Side-chain swaps in a nanobody against SdpR

The starting design is a nanobody modelled against a largely helical surface of SdpR, a transcriptional repressor from Bacillota.

Target sequence: MDKNKLFIVLAEPNRRKILDLLRTQERSVGELVEILHLSQPGISKHLRILREANLVNVKKEGQSHIYQLDAEPLREIHNWFEPYQHFWSDKLDSLEKHLETEDRLINTKKRMNK

Starting design: QVQLVESGGGMVQPGGSLRLSCAASGFTDGIYLDHWVRRAPGKGPEWVSTILEWFNLTSYADSVEGRFTISRDNAKNTLYLQMNSLKPEDTALYYCAKLVYYESGSPLPYWGQGTQVTVSS

This is the structural model for those sequences.
Amino acid sequence: MDKNKLFIVLAEPNRRKILDLLRTQERSVGELVEILHLSQPGISKHLRILREANLVNVKKEGQSHIYQLDAEPLREIHNWFEPYQHFWSDKLDSLEKHLETEDRLINTKKRMNK
Amino acid sequence: QVQLVESGGGMVQPGGSLRLSCAASGFTDGIYLDHWVRRAPGKGPEWVSTILEWFNLTSYADSVEGRFTISRDNAKNTLYLQMNSLKPEDTALYYCAKLVYYESGSPLPYWGQGTQVTVSS
Repeated sequence: MDKNKLFIVLAEPNRRKILDLLRTQERSVGELVEILHLSQPGISKHLRILREANLVNVKKEGQSHIYQLDAEPLREIHNWFEPYQHFWSDKLDSLEKHLETEDRLINTKKRMNK
Repeated sequence: QVQLVESGGGMVQPGGSLRLSCAASGFTDGIYLDHWVRRAPGKGPEWVSTILEWFNLTSYADSVEGRFTISRDNAKNTLYLQMNSLKPEDTALYYCAKLVYYESGSPLPYWGQGTQVTVSS
């Protein structure tokens, strides 16, 4: 999974809440609806997105669909979590540009003190 | 409007400790990578530490690992850096930085103004 796509999937707070609940135990759609007070179609949409991202698995127990966390994409984040791979890219460039702009503004203020 | 404000910098002797704070305001939904970055006199920015709080993941530059601890208080929306066993080479302006992923868009970086840490005898 592309790590940026993973973070975009996780940026939605209800998907994070679903995953947090699944960290403690497997749960049905009905249980998630009751705990989160969201609509069943909304929960089912989130679960589809999470399943397509390989963050949850589903199993059938009788007539119930039981969802459980698949932590493998989350474990892979640690290996991707290198200083140069995702943190150092445009972020340090953005900081350098910010610091350069701030330095110019400070110097302009000193010279043009009114 | 979003804002990051660092505090807790100061002057300390080698071997001493400091705790930096970064108060965040104006941030909404999203997933956050919170960072400490430092800039020593005459040098470019150096990454110090990152926390990916929701994942319970932390990472440190080799130069600070074992001495510094990054943490976050979600109730106060405040990022911390506990710095122990400080060395003169830790002298720098320390910035907190936040990379925020939103569901619809590219991630956006945010920076504070920095807080000065000076380690000298």

Numbering is sequential along each chain, not by an antibody scheme. All structures and binding effects are computed, not measured, and may be mistaken.

In the binder's CDR2, W54 lies against target L10, R16, L19, D20, R23 and L74, and F55 against target F7, L10, L74 and I77. Binder I31 and L52 also meet target F7. From CDR3, Y101 hydrogen bonds to target N4, and E103 forms a salt bridge with target R15. Framework residues cover the target from W88 to L99.

Trial 1 makes the binder swaps L33Y and H35D, and predicted binding is far weaker. Beforehand, L33 grazes target F81 and H35 rests on target F87. The variant cannot be placed reliably, but extra bulk or a carboxylate may suit this aromatic patch poorly.

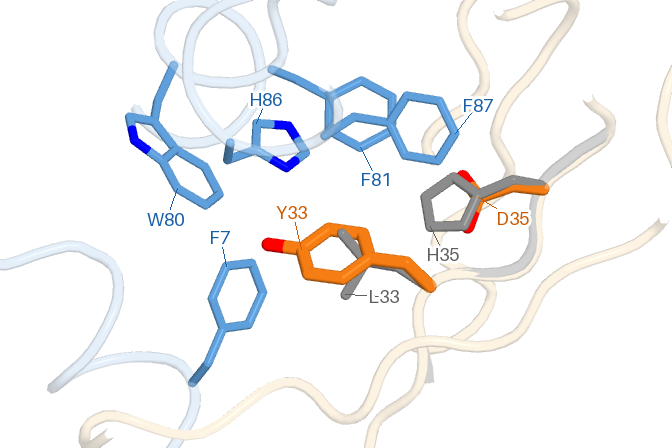
L33Y and H35D laid onto the earlier pose, with old side chains gray, new ones orange, and target F7, W80, F81 and F87 blue. These views use one predicted model apiece and draw its polar contacts as dashes; the text goes by what most predictions agree on, which may be fewer bonds.

Trial 2 combines T58S with P107I and is predicted to be beneficial. Binder position 58 brushes target F81 either way. I107 reaches target N4, where proline had no lasting contact, and binder G30 gains a backbone hydrogen bond with target A11, though binder D29 leaves target P13. The added packing may explain the gain, but neither swap is isolated. Both are carried forward.

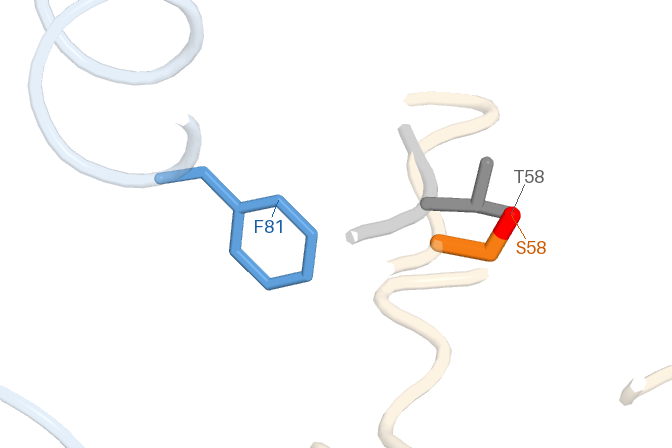
T58S beside target F81.

Trial 3, W54D with E103W, ranks far lower than the best design so far and has no dependable pose. Aspartate removes a ring that spans target L10, R16 and L19 and hydrogen bonds to target D20, whose negative charge could now repel it. E103W also gives up the salt bridge to target R15.

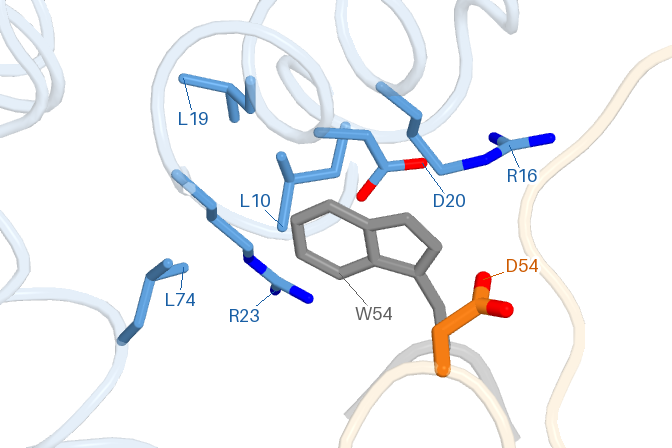
W54D laid onto the earlier pose, among target L10, R16, L19 and D20.

In trial 4, L33D and I107P are expected to hurt greatly. In the best design so far, L33 sits against target F87 and I107 against target N4. The variant's placement is uncertain, but burying a charge beside an aromatic ring is probably costly, and proline may forfeit the N4 contact.

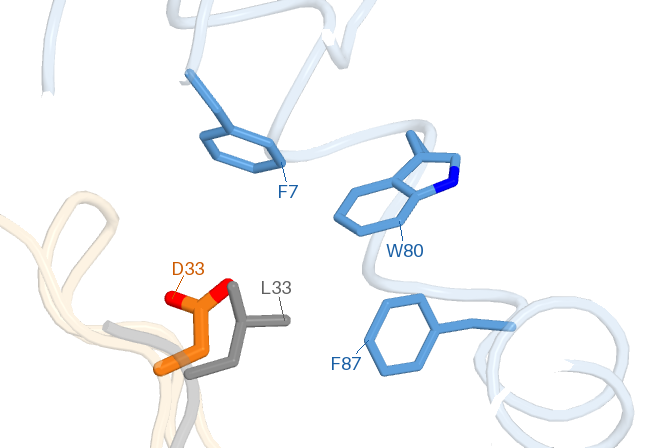
L33D laid onto the earlier pose, near target F7, W80 and F87.

Trial 5 introduces G30F and S59Y, a pair predicted to be very harmful. The G30 backbone hydrogen bonds to target A11 and R16, while S59 lies against target F81 and Y84. No clear pose emerges, perhaps because at least one of these close approaches leaves no room for a ring.

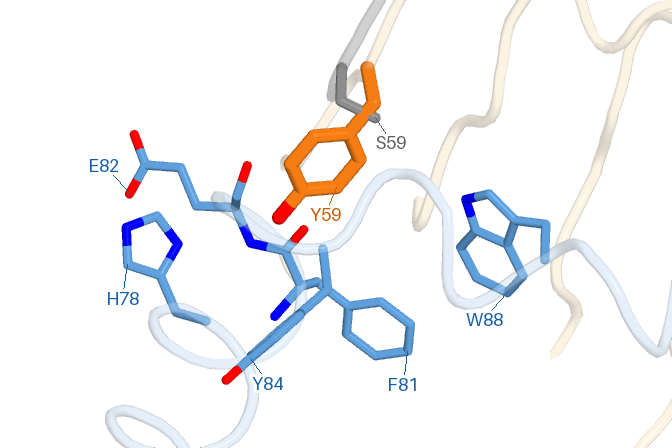
S59Y with target H78, F81, Y84 and W88.

With L52H and Y102V in trial 6, predicted binding is much weaker, and the pose is unresolved. L52 bridges target F7 and F81, whereas Y102 only skims target I8 and A11. A polar histidine between two phenylalanines is a plausible cause, though the valine may contribute.

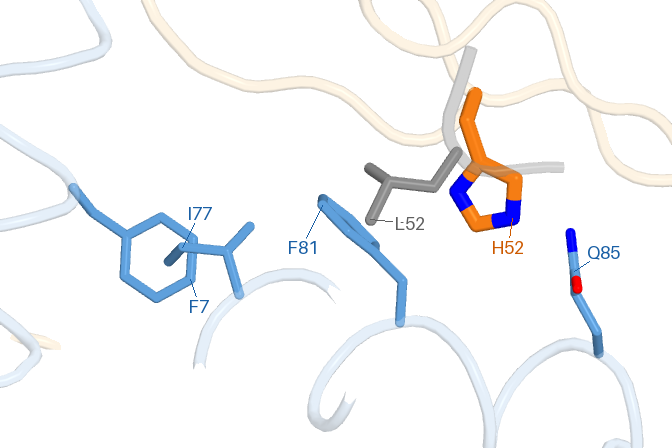
L52H with target F7, I77 and F81.

Trial 7 pairs L57I with S58T and ranks lower. Isoleucine keeps the leucine's contacts with target H78 and F81, and threonine loses only a faint touch on F81. These contacts do little to explain the drop.

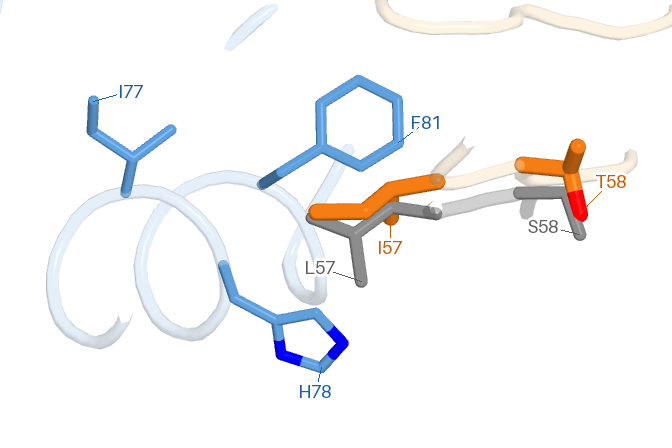
L57I and S58T near target I77, H78 and F81.

Trial 8, E103Q with P109Y, is predicted to be neutral. Glutamine loses the salt bridge to target R15 but lies against target A11 and E12. Tyrosine meets target W88, where proline only grazed target S94, and binder L33 gains target W80 and Y84. Either the salt bridge matters little or the new packing offsets its loss. Neither swap is kept.

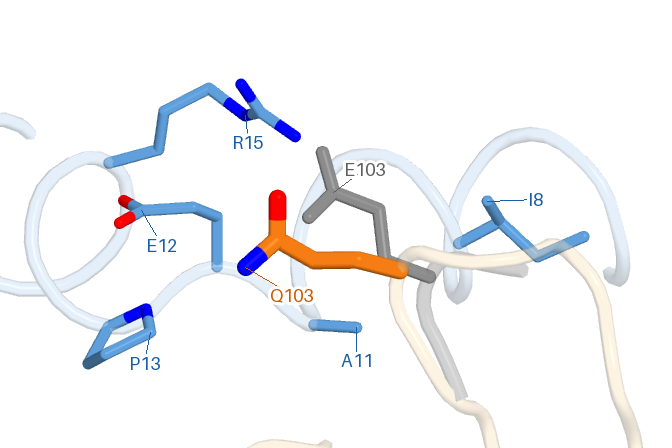
E103Q with target A11, E12 and R15.

Trial 9 makes S58V and G105F, which are predicted to be deleterious. Position 58 still brushes target F81, while position 105 trades a light touch on target I8 for one on target K91. The pose shifts, and binder G30 loses its hydrogen bonds to target A11 and R16, a loss that new packing elsewhere apparently does not repay.

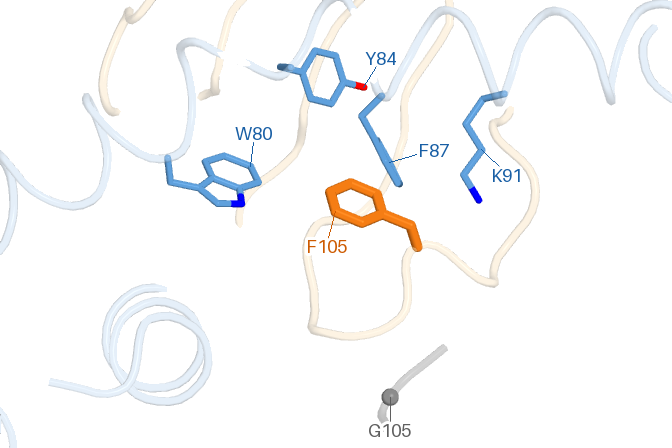
G105F with the old binder laid onto the new pose, near target W80, Y84, F87 and K91.

In trial 10, F55Y and E103R rank far lower, without a trustworthy pose. F55 occupies a nonpolar pocket of target F7, L10, L74 and I77, where a hydroxyl may lack room or a partner. Arginine at 103 could turn attraction to target R15 into repulsion.

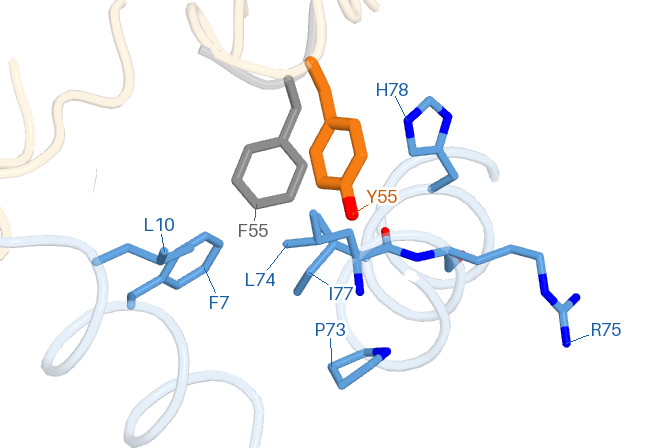
F55Y laid onto the earlier pose, among target F7, L10, L74 and I77.

Trial 11 applies T50A and L52T, and predicted binding is far weaker. Both original residues rest on target F81, and L52 also reaches target F7. The variant has no reliable placement; its shorter side chains probably leave these rings poorly covered.

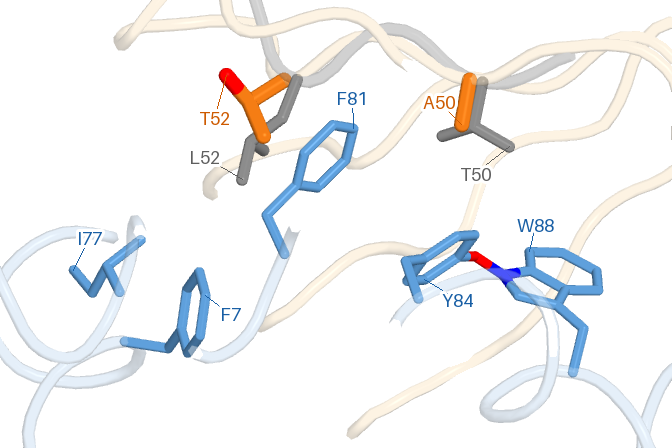
T50A and L52T with target F7, F81 and Y84.

Trial 12, I31L with P109L, is expected to help. L31 keeps target F7 and L10 but releases A11, and L109 lightly touches target W88 and T108 instead of S94. Binder L33 gains target W80 and Y84 and binder D29 regains target P13, while binder G30 loses its bond to target A11. The benefit may be indirect, although the same gains accompany the neutral result of trial 8. Both swaps join the best design so far.

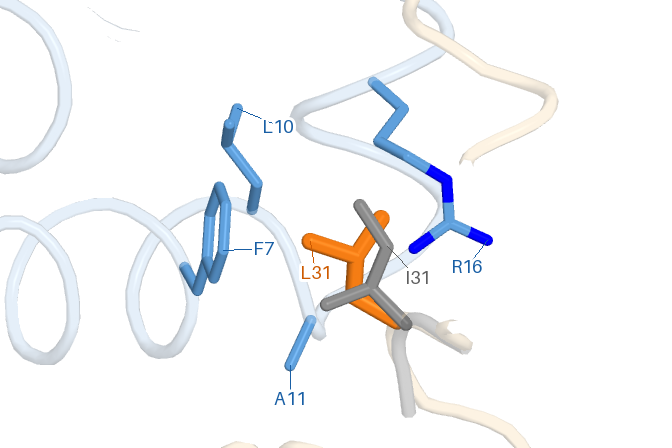
I31L with target F7, L10, A11 and R16.

In trial 13, A97V and L109I are predicted to be harmful. Position 97 has no persistent target contact in either form, and I109 grazes target L95 instead of W88 and T108. Binder L33 loses target W80, suggesting that one or both beta-branched side chains disturb nearby packing.

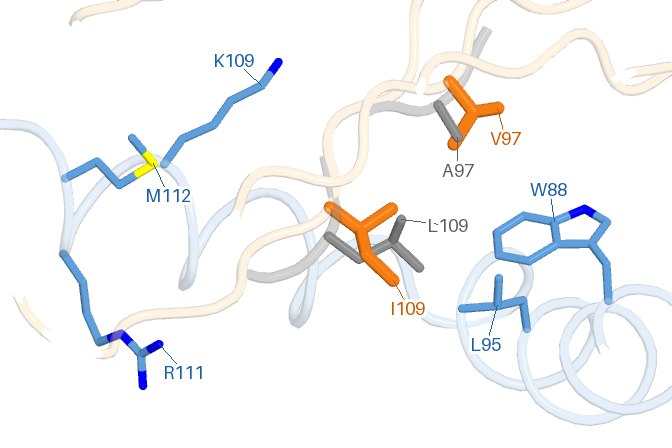
A97V and L109I with target W88, L95 and M112.

Trial 14 combines L33G and Y102F and ranks much lower. Glycine gives up the leucine's contacts with target F7, W80 and Y84, while F102 skims target I8 and A11 just as tyrosine did. Binder L52 also loses target F7, and binder W54 its packing against target D20. The missing leucine side chain is the likelier cause, though it is not tested alone.

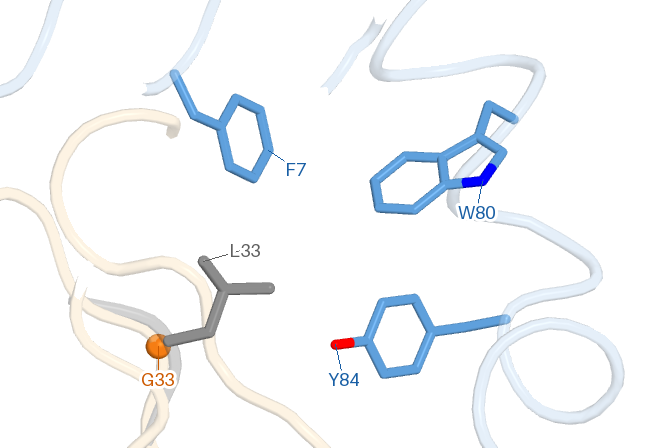
L33G with target F7, W80 and Y84.

Trial 15, I107P with L109P, is predicted to be strongly deleterious. Neither proline holds a target contact, so their predecessors' contacts with target N4, W88 and T108 disappear. Binder L33 also loses target F7 and W80. Proline's restricted backbone may reshape CDR3 in a way that reaches the neighbouring interface.

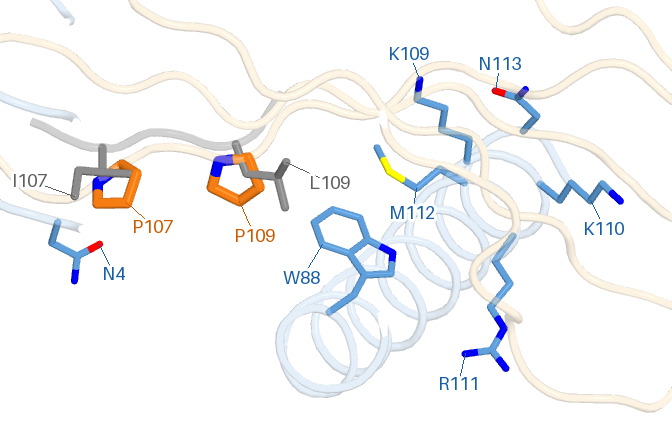
I107P and L109P with target N4, W88 and M112.

With L31A and L109P in trial 16, predicted binding is far weaker, and no pose is well defined. Alanine is probably too short to replace leucine against target F7 and L10, and proline may give up the light contacts with target W88 and T108.

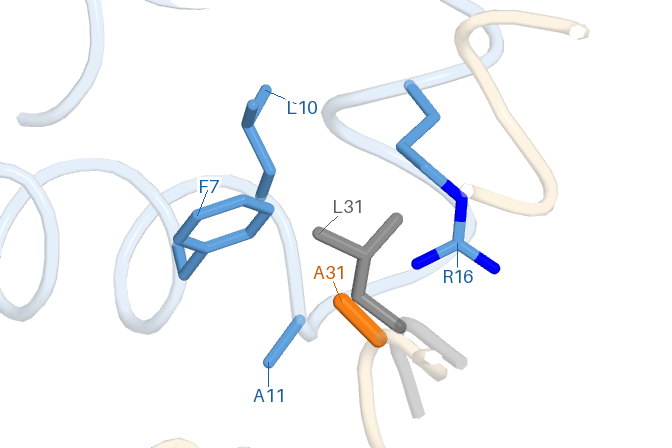
L31A with target F7, L10, A11 and R16.

The best design overall comes from trial 12 and carries I31L, T58S, P107I and P109L. It ranks far higher than the start, and its interface is predicted with confidence.

Final design: QVQLVESGGGMVQPGGSLRLSCAASGFTDGLYLDHWVRRAPGKGPEWVSTILEWFNLSSYADSVEGRFTISRDNAKNTLYLQMNSLKPEDTALYYCAKLVYYESGSILLYWGQGTQVTVSS

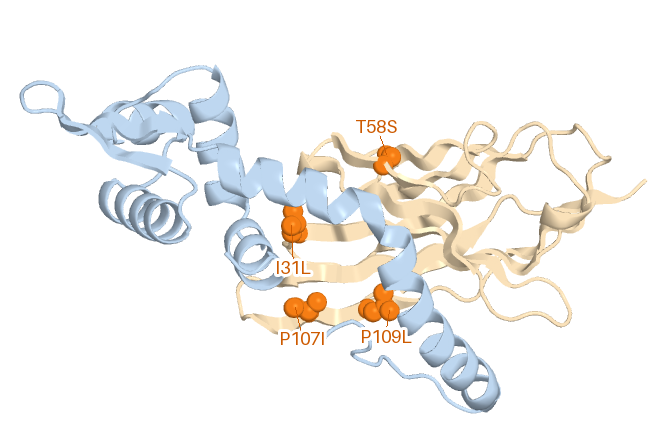
The final complex, with the target pale blue, the binder pale orange, and side chains that differ from the start as orange spheres.

The predictions favor a binder that covers SdpR's nonpolar helical faces with closely fitted hydrophobic side chains. Leucines at binder 31, 33 and 52 surround target F7 and extend to target L10, W80, F81 and Y84. Binder F55 fills the adjoining pocket, and binder W54 combines broad packing with a hydrogen bond to target D20. Binder T50, L57 and S59 cover target F81, while framework V37, W47 and W111 meet target W88. In CDR3, isoleucine at 107 and leucine at 109 are favored together over prolines.

Polar contacts complete the modelled interface: the binder's G30 backbone with target R16, binder Y101 with target N4, binder R39 with target E96, and binder E103 with target R15. Glutamine at 103 is tolerated alongside P109Y.

The predictions disfavor variants that put polar or shorter side chains into the hydrophobic core, rings at binder 30 and 59, tyrosine at 33 or 55, or a positive charge facing target R15. Even conservative swaps can rank lower, so shape appears to matter as well as hydrophobicity. Because every trial changes two residues, each single-position preference remains an inference.